# A nanobody against an iron-sulfur cluster biosynthesis protein

Let us begin with a phenylalanine on one of the target's strands, which offered our starting nanobody both a backbone to pair with and a side chain to lean on. Nearby lay a hydrophobic patch and, beyond it, a loop crowded with acidic residues. The target was an iron-sulfur cluster biosynthesis family protein from Bacillales.

Target sequence: MELTEIKSLESFISENVEVSILDEDGDDKAPFVKKEIIKAELCPDGTHLRIYFDRLQFFAVPLTAEVAISDDIWSAFDQQAGLTYVVKKGSGHSG

Starting nanobody: QVQLVESGGALVQPGGSLRLSCAASGFTGITVLARWYRQAPGKEREWVAGIMEGHRFFSYEDSVKGRFTISRDDARNTVYLQMNSLKPEDTAVYYCAKRIRDSGGRHNRYWGQGTQVTVSS

The predicted pose of the binder on its target:
Amino acid sequence: MELTEIKSLESFISENVEVSILDEDGDDKAPFVKKEIIKAELCPDGTHLRIYFDRLQFFAVPLTAEVAISDDIWSAFDQQAGLTYVVKKGSGHSG
Amino acid sequence: QVQLVESGGALVQPGGSLRLSCAASGFTGITVLARWYRQAPGKEREWVAGIMEGHRFFSYEDSVKGRFTISRDDARNTVYLQMNSLKPEDTAVYYCAKRIRDSGGRHNRYWGQGTQVTVSS
């Protein structure tokens, strides 16, 4: 995971977002849920990027994950787990 | 062979509480992701709650938020769904699904057989 890919999350901080964890097999995925990102930082041992939603809850994205970035979507594919972490900016639908 | 077993489903009155358990039998690895689903007669299966790597991320379907709590016991490799303030619309077969990483680093998805929850006076 490149530093620029981590920095791209800065535009999502303090935004209303929709988040999900997608299974690569695709048949039991949870819906996107509304959250707010309060910060993102490396875990203490430097192996994961933690994307915090509150003091207790976060995604722990391994730095080996493959990041895909667009204007409204930040996603990271964890090849070892077969899981994709997805963060979407809120749309005009939610106001 | 790894198999998930749900338990704790029962007939309860409205306002009652139940605790569902989802345990793995046989050799298992580490639970990476666990989710609860439910399916009422004549309806599609719907997502209820999810938990990832212990208590680092919890999420709930809106109609159960505040009433249901997902949790896990890593020592027993078991995931729980505490259901409080049960309503007739919660009547369904409840399924758990887990993604488990084995000792070889392979990830596999497993489903339980389901446990019936009936909320009726």

Every structure and change in binding here was computed, and none was measured at the bench. Each mutant was built from the best sequence so far, the working design, and compared with it. Numbering runs sequentially along each chain, without an antibody scheme.

## CDR3 and the target's loops

H107S replaced a CDR3 histidine that lay against the target's Gln80 and Ala81 and hydrogen-bonded to their backbone. The predicted effect on affinity was beneficial, and the edit was kept. Serine held on to Ala81 alone, while the binder's Leu33 reached the target's Leu83. A smaller residue may have let the surfaces settle together.

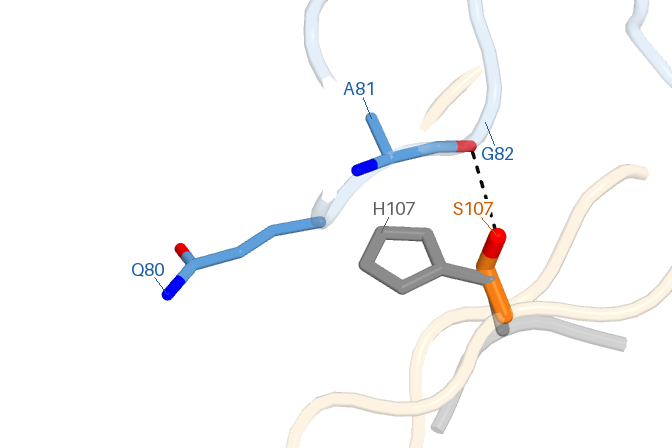
H107S beside the target's Gln80, Ala81 and Gly82, with the old side chain gray, the new one orange and target residues blue. In every panel, a dashed line is a polar contact in that particular model; the description keeps to bonds found in a majority of the models.

R109N changed a CDR3 arginine that touched the target's Asp23, bonded to the Asp25 backbone and formed a salt bridge with Asp28. When binding was modelled, the result was a loss relative to the working design. Asparagine hydrogen-bonded to Asp23 and Asp27, but so acidic a loop probably preferred a positive charge.

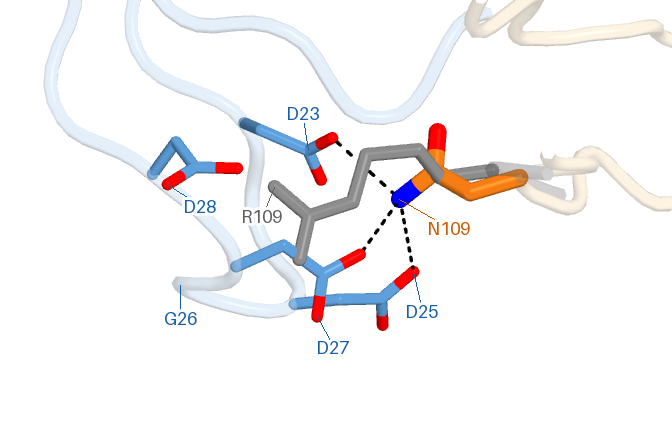
R109N with the target's loop region from Asp23 to Asp28.

## Along the target's strands

F58I altered the binder's own Phe58, in CDR2, which rested on the target's Gln57 and bonded to it through the backbone. Following this edit, the target was predicted to be bound better than by the working design, so isoleucine stayed. The backbone bond survived without the packing, and the binder's His55 and Arg56 gained contacts with the target's Gln57 and Ala60, respectively. Removing the ring perhaps helped its neighbors seat themselves.

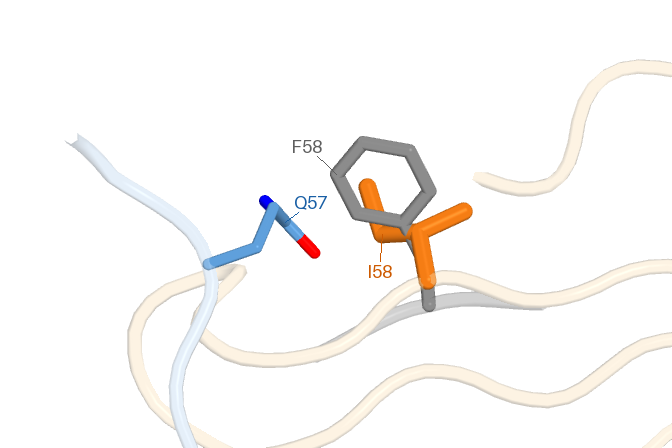
F58I next to the target's Gln57.

R35L replaced a CDR1 arginine that linked the target's Ile21 backbone, by a hydrogen bond, with Asp28, by a salt bridge. The expected effect on affinity was severely detrimental. Leucine found no lasting contact, and the binder's Tyr37 also let go of Asp28. It presumably lacked both the reach and the polarity for this spot.

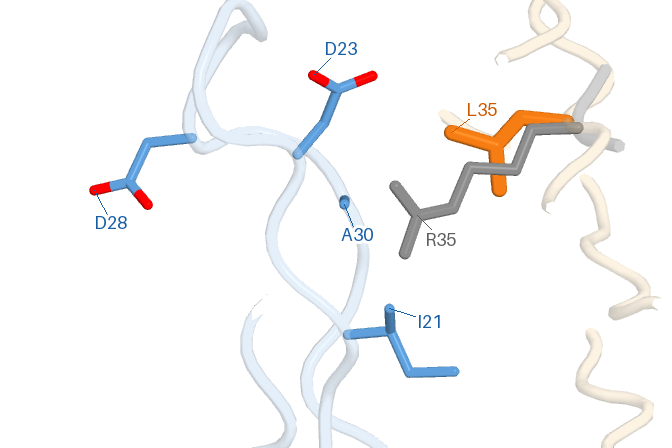
R35L among the target's Ile21, Asp23, Asp28 and Ala30.

## The loop around the target's Ala81

S107N changed the binder's serine, which by now bonded to the backbone of the target's Gln80 and Ala81 and nestled against the latter. In modelled binding, the result was a large loss relative to the working design. Asparagine gave up the Ala81 hydrogen bond, and contacts with the target's Val33 and Lys35 vanished elsewhere, suggesting that the added bulk shifted the nanobody.

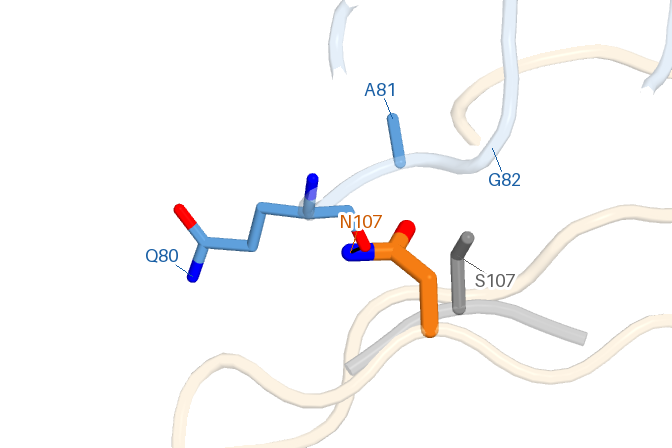
S107N beside the target's Gln80, Ala81 and Gly82.

S107R put a long, charged chain in place of that same backbone-bonded serine. With it, the target was expected to be bound far worse than by the working design. Arginine spread along the target from Gln79 to Gly82 and paired with Glu24, but the binder's Arg99 lost its own bridge to Glu24. So the new contacts apparently came at the expense of established ones.

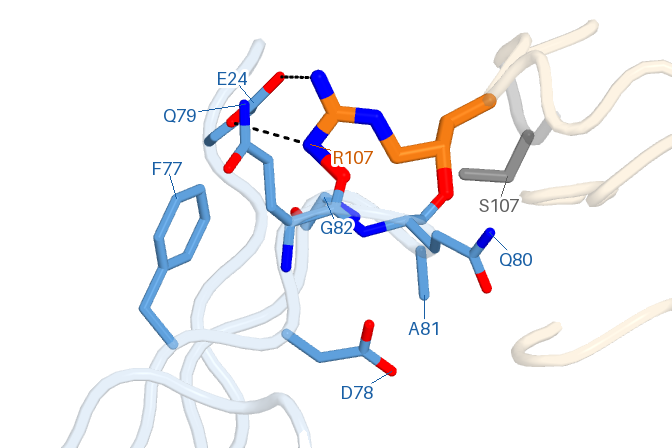
S107R with the target's Glu24 and the stretch from Phe77 to Gly82.

## The hydrophobic face and its edges

R56F brings us to our opening residue, the target's Phe58. The binder's Arg56, in CDR2, paired backbones with it and lay against both it and Ala60. The computed effect on affinity was beneficial, and the edit was carried forward. Phenylalanine kept the same partners and plausibly suited their nonpolar surface better, even though the binder's Arg35 lost its bridge to the target's Asp28.

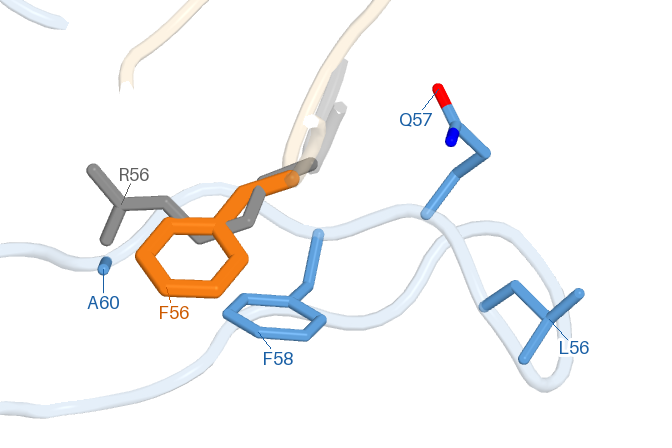
R56F near the target's Leu56, Gln57, Phe58 and Ala60.

V32L lengthened a CDR1 valine that only grazed the target's Ala81 and Leu83. Predicted binding came out at parity with the working design, and valine remained. Leucine met Ala81 more fully, but CDR3 lost contacts with the target's Asp23 and Gly26, possibly an even trade.

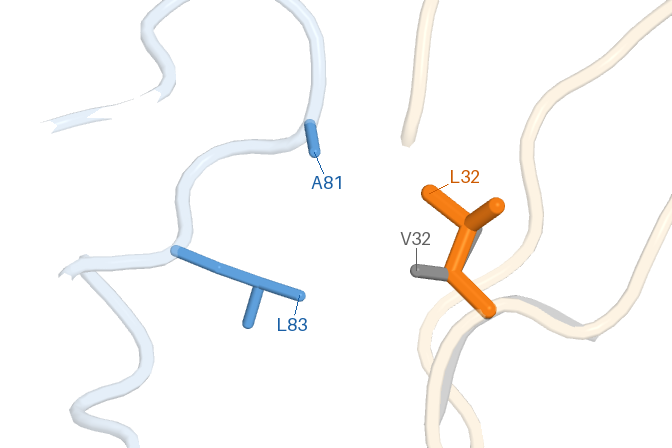
V32L with the target's Ala81 and Leu83.

M52W enlarged a CDR2 methionine that sat against the target's Ile21 and Tyr85. After this edit, the target was predicted to be held far more weakly than by the working design. Tryptophan kept only Ile21, and the binder's Leu33 parted from the target's Leu83. Despite gains elsewhere, the ring was probably too large for the space.

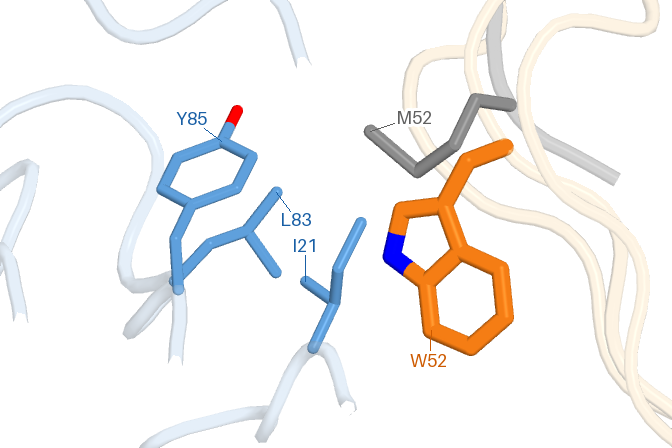
M52W among the target's Ile21, Leu83 and Tyr85.

F57Y added a hydroxyl to the CDR2 ring surrounded by the target's Val19, Ile21, Lys35, Phe53 and Phe59. No real effect on affinity was expected, and the edit was not adopted. Tyrosine retained all those partners except Val19, so the shared ring seemed to do the work.

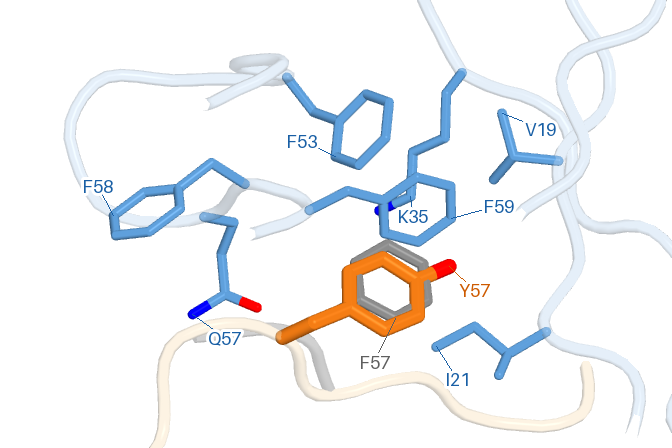
F57Y with the target's Val19, Ile21, Lys35, Phe53 and Phe59.

S59K replaced a CDR2 serine that touched the target's Val33. When binding was computed, the result was a heavy loss relative to the working design. The complex could not be placed reliably, leaving no contacts to interpret. We can only suppose that a long, charged chain fitted poorly beside the valine.

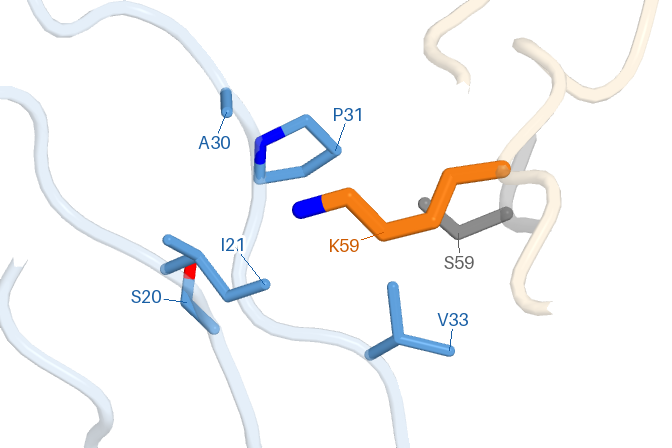
S59K near the target's Ile21, Pro31 and Val33.

M52S shortened the binder's methionine that met the target's Ile21 and Tyr85. Following the edit, the target was predicted to be bound about as well as by the working design, which stood unchanged. Serine merely brushed Ile21, while the binder's Val32 settled onto the target's Ala81 and Leu83. That closer fit may have offset the lost packing.

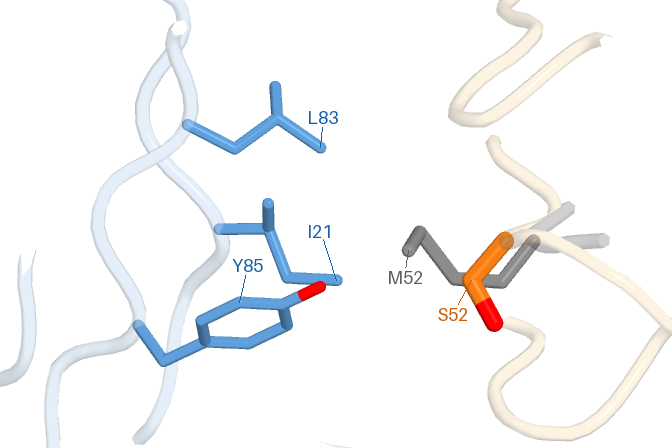
M52S beside the target's Ile21, Leu83 and Tyr85.

L33I reshaped a CDR1 leucine resting on the target's Leu83. The expected effect on affinity was essentially none, so leucine stayed. Isoleucine reached the target's Ile21 as well, but contacts with its Pro31 and Val33 slipped elsewhere, perhaps cancelling the benefit.

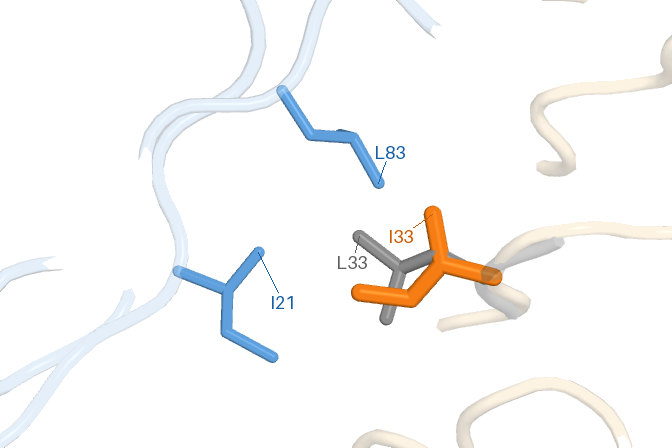
L33I with the target's Ile21 and Leu83.

R35M exchanged the CDR1 arginine, then bonded to the target's Ile21 backbone and touching Pro31. Modelled binding showed a large loss relative to the working design. Methionine only skimmed the target's Ile21 and Asp28. Like leucine, it had no side-chain hydrogen-bond donor or charge, which points to arginine's polar tip as the important part.

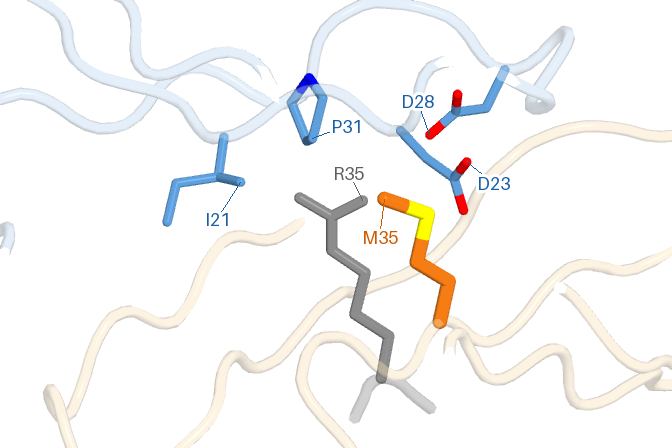
R35M among the target's Ile21, Asp23, Asp28 and Pro31.

M52T put a small, branched residue where the binder's methionine contacted the target's Ile21 and Tyr85. With threonine, the target was predicted to be bound better than by the working design, and the edit was kept. It made only glancing contact with Ile21, while the binder's Val32 reached the target's Leu83. Reduced bulk may have helped, but the contacts do not explain why threonine outdid serine.

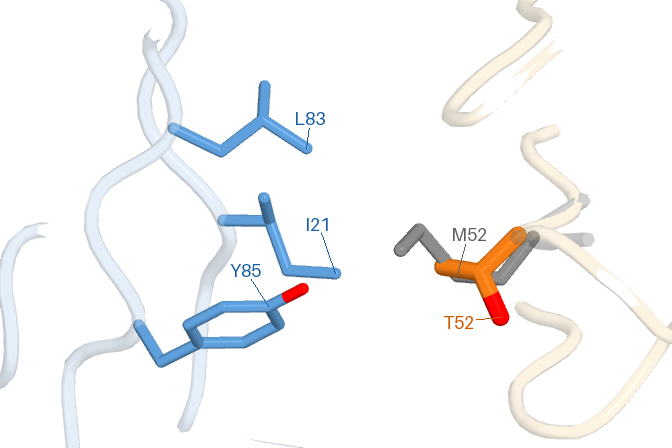
M52T near the target's Ile21, Leu83 and Tyr85.

F56I replaced the CDR2 phenylalanine that leaned on the target's Phe58 and paired with its backbone. The predicted effect on affinity was detrimental, so phenylalanine remained. Isoleucine preserved both interactions, and the contacts give no clear cause. A flat ring may simply have covered that surface better.

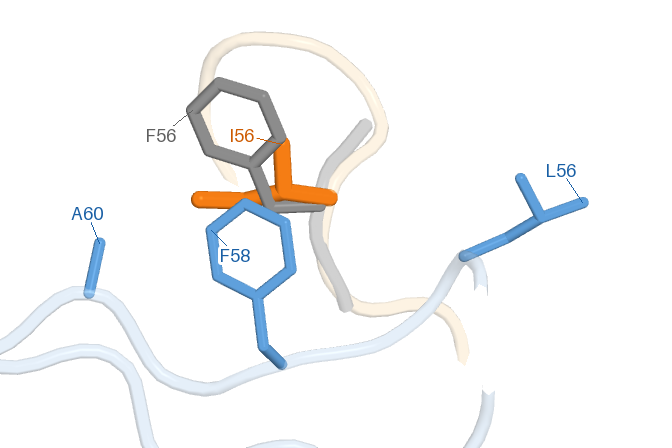
F56I with the target's Leu56, Phe58 and Ala60.

## The interface as a whole

The highest-ranked mutant carried M52T/R56F/F58I/H107S and was predicted to bind far better than the starting nanobody, with a confidently modelled interface.

Its sequence: QVQLVESGGALVQPGGSLRLSCAASGFTGITVLARWYRQAPGKEREWVAGITEGHFFISYEDSVKGRFTISRDDARNTVYLQMNSLKPEDTAVYYCAKRIRDSGGRSNRYWGQGTQVTVSS

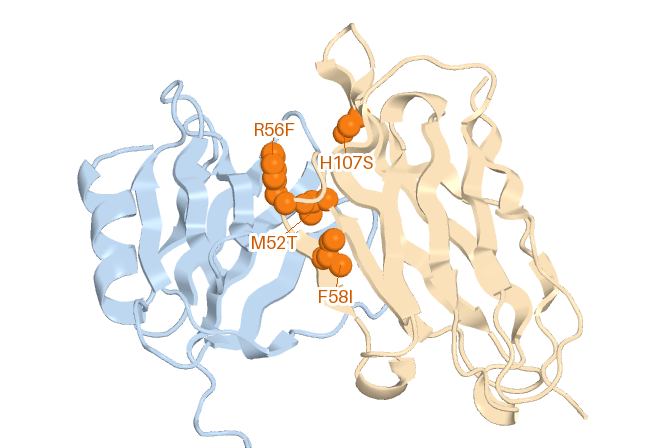
The whole final complex, with the target pale blue, the binder pale orange and the side chains that differ from the start as orange spheres.

So what did this target want? Around its acidic loop, the predictions favored arginines on the binder. Arg35 also bonded to the target's Ile21 backbone, and nonpolar replacements cost it dearly. Arg109 outranked asparagine, and Arg99, though never edited, formed salt bridges with the target's Asp23, Glu24 and Asp25.

Along the strands, they favored phenylalanine at binder position 56, against the target's Phe58, and isoleucine over phenylalanine at binder position 58. Either phenylalanine or tyrosine served at 57, in the hydrophobic patch, and modest aliphatic swaps at 32 and 33 made little difference.

Elsewhere they favored small residues on the binder: threonine at 52 and serine at 59 and 107. The things to avoid were losing the arginine at 35 or 109, putting tryptophan at 52, and enlarging either serine, even when the larger side chain made new contacts of its own.